The starting design is an antibody Fv, with heavy (HC) and light (LC) chains, modelled against a homoserine dehydrogenase sequence from Nocardiaceae.

Starting design: VH: QVQLVQSGAEVKKPGASVKVSCKASGYDFDYYNIHWVRQAPGQGLEWMGYISHTGVYSKYAQNFQDRVTMTRDTSISTAYMELSRLRSDDTAVYYCARPLYLGSDDGIAYWGQGTTVTVSS VL: DIVMSQSPSSLSASVGDRVTITCKSSQSLFDSVQGENFLAWYQQKPGKSPKLLIYWASTLESGVPDRFSGSGSGTDFTLTISSLQPEDFATYYCQQLHNGITFGQGTKLEIK

Target: MEQSFRSPSLHASRFVILVAQFVDRRISADHFSAQFRELERSDSGYLDREISGIVRKLSVDVGAYRGDVNLLGVDYIDAEQLWRASGEAFRDLLTLQSQLLGREAG

The predicted pose of the binder on its target:
């Protein structure tokens, strides 16, 4: 049983950093979506359950994102829609982080 | 069991607004879009638009773009459709509906019971 | 917008008959990302909500009897009922979701 060095916060920080970079407009939607999928593939299941829920909901939007404006499917979204979805996910992640810090103080 | 339960029938005058609710149960509400489709008496189905699974974005049919607002409240698993500046030809049954698969709206498998909206002077 | 045209607008048939309903779109419904034709068929009985029968032009929804089938690609699609049953009395709609969503005007199937 390996307990103390398998912290969910270690894996969560990579997603939080990536989402923050995109929300801050530091990376493109194409770059963000590619790296998000790469992080999903490398995830070994150690994410905190609440954080995993936020990530999986955002994964739906990442999957719907299309950079090619000539792809017109009704369920495809553009970069601005993906950015707005990522902003919501980021606010949820910050709220959760604030709650976790409050529990540690208590 | 996936269920979509809609609010009751409405009678409105021209120029008013109507807001129809759609309460979902039996699935993870935040993972699926909610579509709205209406049907005038004796007529076919007309797609109005959808609200995304988290409510962050929406897409509306061109004919409704300037009069419809679709929203959702994830805390109570409820979607809403509001249609403003009502006219007599807005008299219809309004359906909320959920696609079969998450991440793809390939088929609309689950439908509410419908809400009759009557617009009369 | 993609226009969807169904034919016939109404149809009378007997129990046991083979019935076909056609749907034509003004543009191809083939989606290169998914590799599928984005065309669905619905059944609607009076006073009831629509019921999904077929999606991706030919994929039968779970619980739908296998007497229903869909075929076609691009702009021309067909719904077939191989042996009509009394419970198949309904209106049938095709629906595209390749560019926006539009429904055909419907085909009313009446049992003789």

Residues are numbered sequentially along each chain, not by an antibody scheme. All structures and binding outcomes here come from prediction rather than measurement.

HC loops CDR-H1 and CDR-H2 lie against the target's helices. HC Asp30 and Tyr31 meet target Lys57, HC His53 and Tyr57 hydrogen-bond to target Asp61, and HC Val56 rests on target Arg84, Ala85 and Glu88. The target loop from Leu71 to Ile77 is held by CDR-H2, CDR-H3 and the LC.

Problem: What happens on mutating HC aspartate 105 to serine, in CDR-H3?

Solution: The calculation strongly favors it. Both residues hydrogen-bond through their backbone to target Asp75, but aspartate also brings a negative charge close to it. Serine probably helps by removing that repulsion. HC Thr54 also gains contact with target Lys57. This becomes the working design.

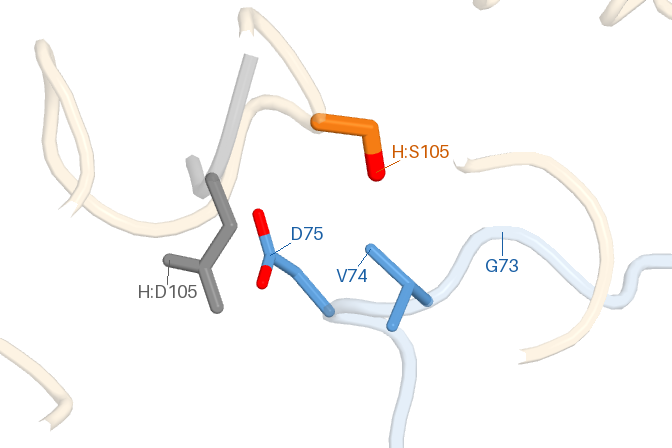
HC aspartate 105 to serine near target Val74 and Asp75, with the old side chain gray, the new one orange and target residues blue. Dashes in these pictures mark polar contacts in a single prediction; a bond that most other predictions lack is treated as absent in the text.

Problem: How does HC lysine 59 to alanine (CDR-H2) fare together with LC aspartate 31 to asparagine (CDR-L1)?

Solution: The pair is strongly disfavored. HC Lys59 hydrogen-bonds to the backbone of target Val74, and LC Asp31 to target Tyr76. The mutant cannot be placed reliably. Disturbing these bonds may loosen the hold on the loop, but neither mutation can be blamed alone.

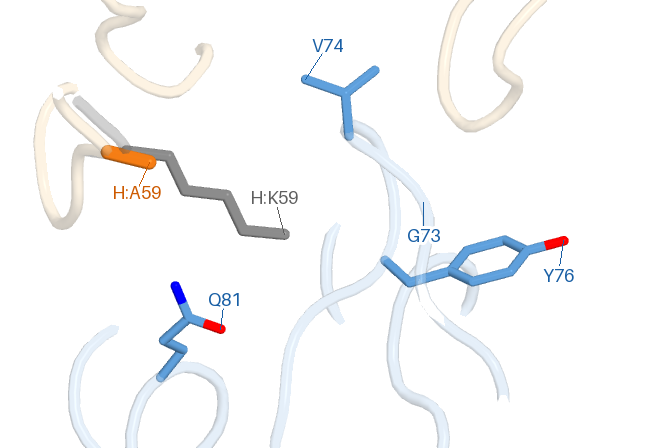
HC lysine 59 to alanine near target Val74 and Tyr76.

Problem: What about HC histidine 53 to methionine (CDR-H2) with HC serine 105 to lysine?

Solution: The calculation heavily disfavors this design. HC His53 fits against target Lys57, Val60 and Asp61 and hydrogen-bonds to the last, a bond methionine cannot supply. Lysine also adds bulk near target Asp75. The pose is uncertain, and the two effects cannot be separated.

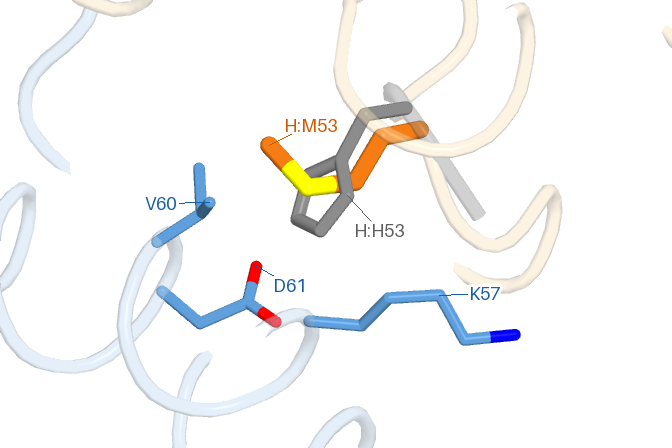
HC histidine 53 to methionine, overlaid on the earlier pose, with target Lys57, Val60 and Asp61.

Problem: What follows from HC threonine 54 to aspartate, in CDR-H2?

Solution: It is strongly disfavored. Threonine rests against target Lys57, whereas the mutant has no dependable pose. Aspartate might seem a partner for that lysine, but target Asp61 is also near and may repel it.

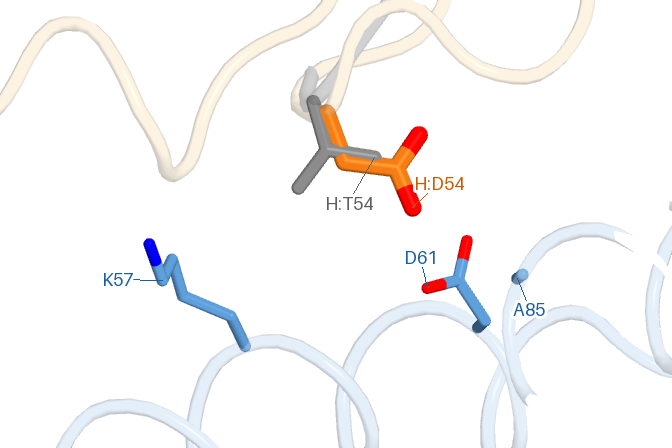
HC threonine 54 to aspartate, overlaid on the earlier pose, with target Lys57 and Asp61.

Problem: How does HC histidine 53 to arginine compare?

Solution: The calculation disfavors it by a wide margin. Arginine could in principle pair with target Asp61, yet no convincing complex emerges. It may be too long for histidine's niche, or be repelled by target Lys57.

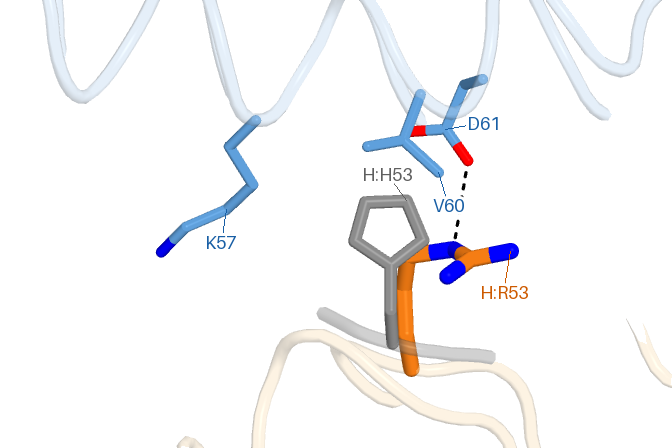
HC histidine 53 to arginine beside target Lys57, Val60 and Asp61.

Problem: What is the effect of HC tyrosine 31 to tryptophan, in CDR-H1?

Solution: This design is strongly disfavored. Tryptophan keeps tyrosine's contacts with target Arg56 and Lys57 and adds Val60, but HC Thr54 loses touch with target Lys57. The larger ring may disturb neighboring packing, though the contacts alone hardly explain so large a drop.

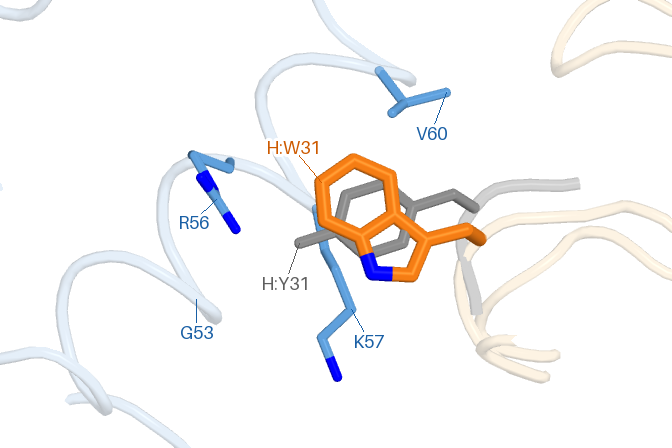
HC tyrosine 31 to tryptophan beside target Arg56, Lys57 and Val60.

Problem: What does HC glycine 103 to asparagine do in CDR-H3?

Solution: It is neither favored nor disfavored. Glycine only grazes target Asp75, while asparagine hydrogen-bonds to the backbone of target Val60 and touches Ala64. The cost of burying a polar group may offset these gains. The working design keeps glycine.

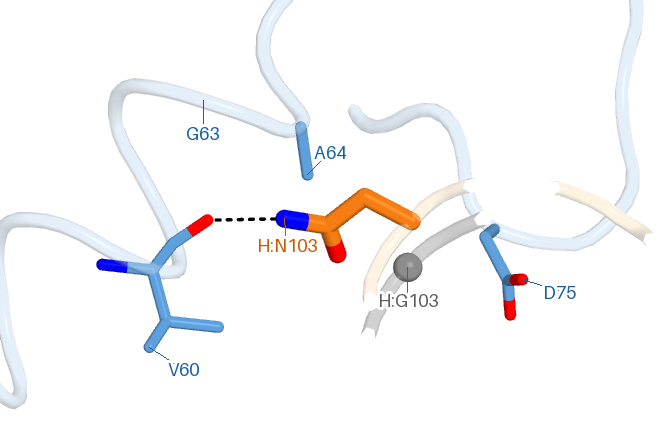
HC glycine 103 to asparagine near target Val60, Ala64 and Asp75.

Problem: How does HC tyrosine 57 to arginine fare, in CDR-H2?

Solution: The calculation strongly disfavors it. Tyrosine hydrogen-bonds to target Asp61 while lying against Ile77 and Gln81. With arginine the binding arrangement is unresolved, suggesting that a complementary charge cannot replace the ring's fit.

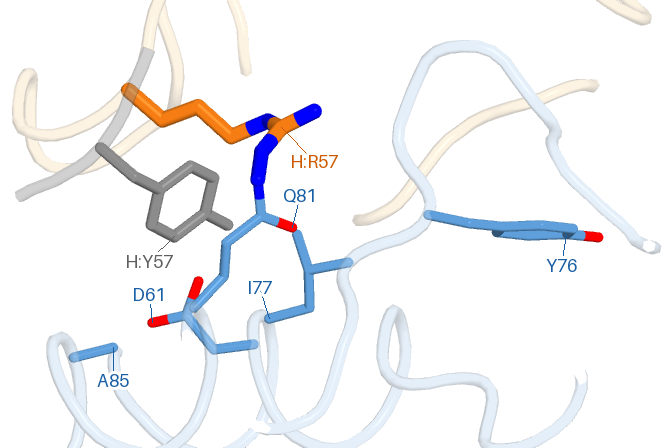
HC tyrosine 57 to arginine among target Asp61, Ile77 and Gln81.

Problem: And its neighbor, HC valine 56 to asparagine?

Solution: This is heavily disfavored. Valine sits against target Arg84, Ala85 and Glu88, and the mutant finds no reliable placement. Charged side chains have hydrocarbon stems, which together with alanine probably suit valine better than a polar amide.

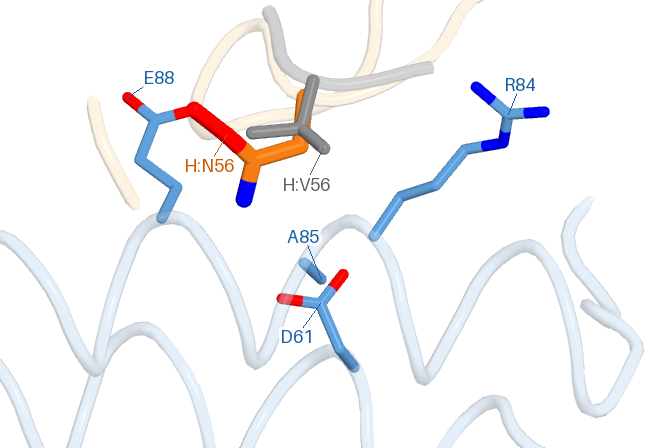
HC valine 56 to asparagine beside target Arg84, Ala85 and Glu88.

Problem: What comes of HC histidine 53 to lysine?

Solution: It is strongly disfavored by the calculation. No trustworthy pose shows lysine taking over the bond to target Asp61. Every design with a long, flexible replacement here fares poorly, which suggests that histidine's compact, hydrogen-bonding ring matters.

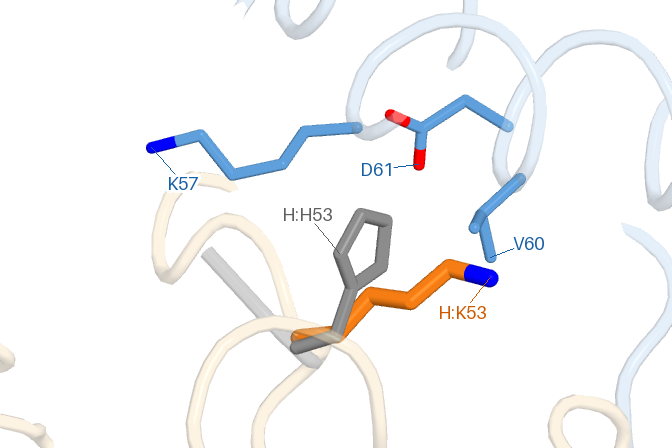
HC histidine 53 to lysine, overlaid on the earlier pose, with target Lys57, Val60 and Asp61.

Problem: What happens with HC tyrosine 50 to arginine, in CDR-H2?

Solution: The calculation is about indifferent. In the working design, tyrosine only brushes target Val74 and Asp75. Arginine hydrogen-bonds to the Val74 backbone, and HC Asn33 gains a bond to target Asp75. However, HC Lys59 loses its bond to target Val74, and HC Val56 leaves target Ala85. The changes plausibly cancel, and tyrosine stays.

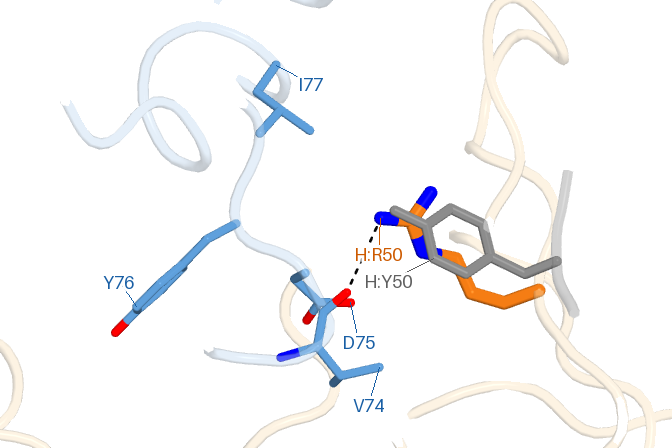
HC tyrosine 50 to arginine near target Val74 and Asp75.

Problem: How does HC tyrosine 31 to leucine fare with LC glycine 35 to asparagine (CDR-L1)?

Solution: The pair is favored. Leucine keeps the contacts with target Arg56 and Lys57, and HC Asp28 gains a salt bridge to that arginine. LC position 35 makes no lasting target contact before or after. The smaller leucine may let CDR-H1 settle better, although neither mutation is tested alone. Both join the working design.

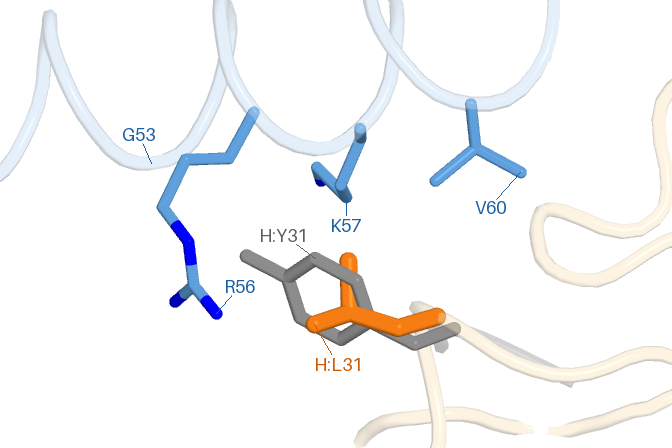
HC tyrosine 31 to leucine beside target Arg56, Lys57 and Val60.

Problem: What about LC phenylalanine 38 to tyrosine, in CDR-L1?

Solution: The calculation disfavors it. Both rings lie on target Gly73 and Tyr76, and the new hydroxyl hydrogen-bonds to Tyr76. Meanwhile, LC Asp31 loses its bond and packing with that residue, and LC His98 leaves target Leu72. New HC contacts with target Val60, Val74 and Asp75 do not compensate. The hydroxyl may displace a better partner, and phenylalanine stays.

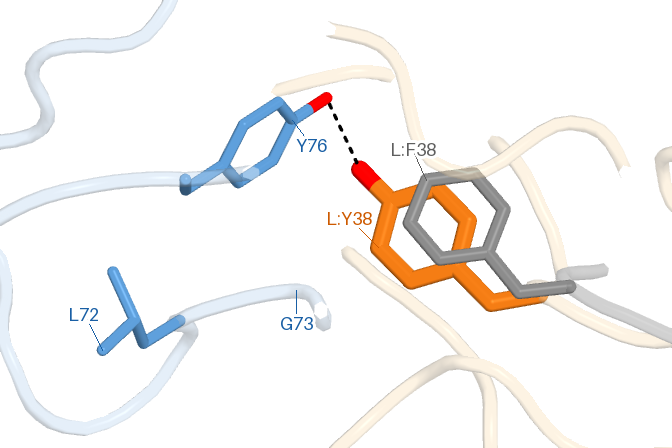
LC phenylalanine 38 to tyrosine near target Leu72, Gly73 and Tyr76.

Problem: What is the effect of HC tyrosine 57 to lysine?

Solution: It is strongly disfavored. Tyrosine bonds to target Asp61 and presses against it and Ile77, while the lysine design has no settled pose. As with arginine, a flexible cation seems a poor substitute for the ring.

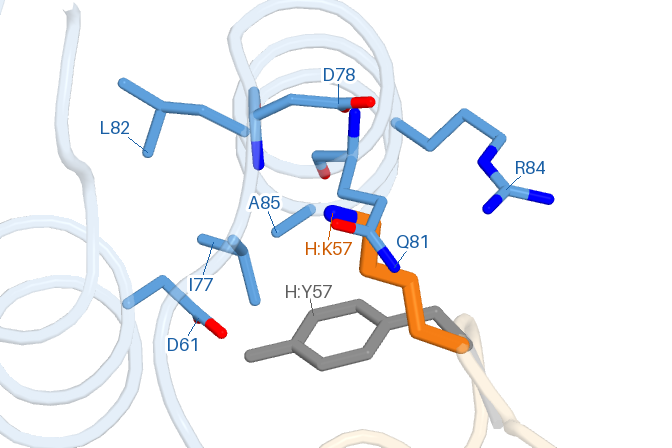
HC tyrosine 57 to lysine, overlaid on the earlier pose, with target Asp61, Ile77 and Gln81.

Problem: What follows from HC proline 99 to leucine, in CDR-H3?

Solution: The calculation favors it. Proline has no consistent target contact, and leucine only skims target Val74 and Asp75. Elsewhere, HC Ser105 gains a hydrogen bond to the backbone of target Asp75 and HC Leu31 reaches target Val60, though LC His98 leaves target Leu72. The benefit may be indirect, with the loop freed from proline's constraint. Leucine enters the working design.

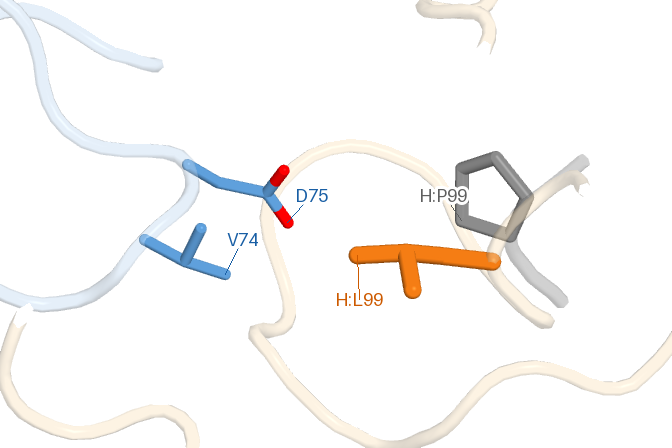
HC proline 99 to leucine near target Val74 and Asp75.

Problem: How does HC aspartate 30 to threonine (CDR-H1) fare with HC tyrosine 101 to glycine (CDR-H3)?

Solution: The calculation shows no clear preference. Threonine touches target Lys57 as aspartate does, and glycine gives up only a glancing contact with target Asp75. Both positions seem tolerant, unless opposite effects cancel. Neither mutation is kept.

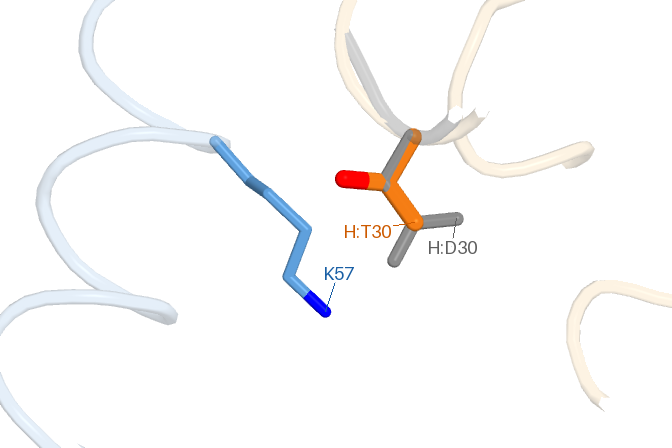
HC aspartate 30 to threonine beside target Lys57.

The best design carries HC Leu31, Leu99 and Ser105 with LC Asn35. The calculation strongly favors it over the start and places its interface with confidence.

Final design: VH: QVQLVQSGAEVKKPGASVKVSCKASGYDFDLYNIHWVRQAPGQGLEWMGYISHTGVYSKYAQNFQDRVTMTRDTSISTAYMELSRLRSDDTAVYYCARLLYLGSSDGIAYWGQGTTVTVSS VL: DIVMSQSPSSLSASVGDRVTITCKSSQSLFDSVQNENFLAWYQQKPGKSPKLLIYWASTLESGVPDRFSGSGSGTDFTLTISSLQPEDFATYYCQQLHNGITFGQGTKLEIK

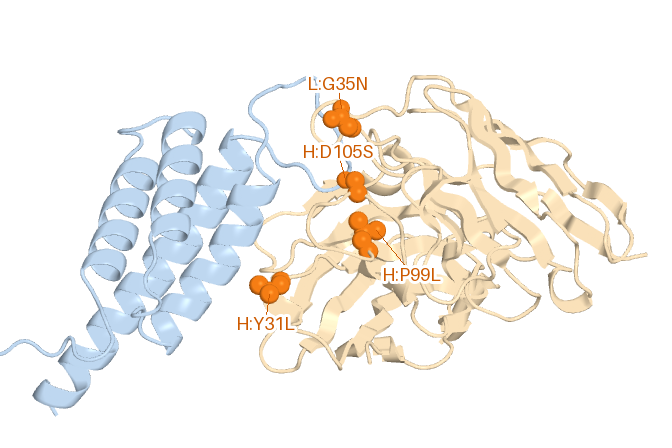
The final complex, with the target pale blue, the binder pale orange and side chains that differ from the start as orange spheres.

Against the target's helices, the predictions favor hydrogen-bonding rings at HC His53 and Tyr57, both directed at target Asp61, with a neutral HC Thr54 and a small, nonpolar HC Val56. At HC position 31, leucine is favored in combination with LC Asn35, whereas tryptophan is disfavored.

Along the target loop, they favor a small, uncharged HC Ser105 beside target Asp75, leucine over proline at HC position 99, and LC Asp31 and Phe38 against target Tyr76. LC Leu97 and His98 complete the modelled interface with backbone bonds to target Val74 and Gly73.

The predictions argue against negative charge beside target Asp61 or Asp75, long cations in place of the CDR-H2 rings at HC positions 53 and 57, and new hydrogen bonds that merely displace existing ones.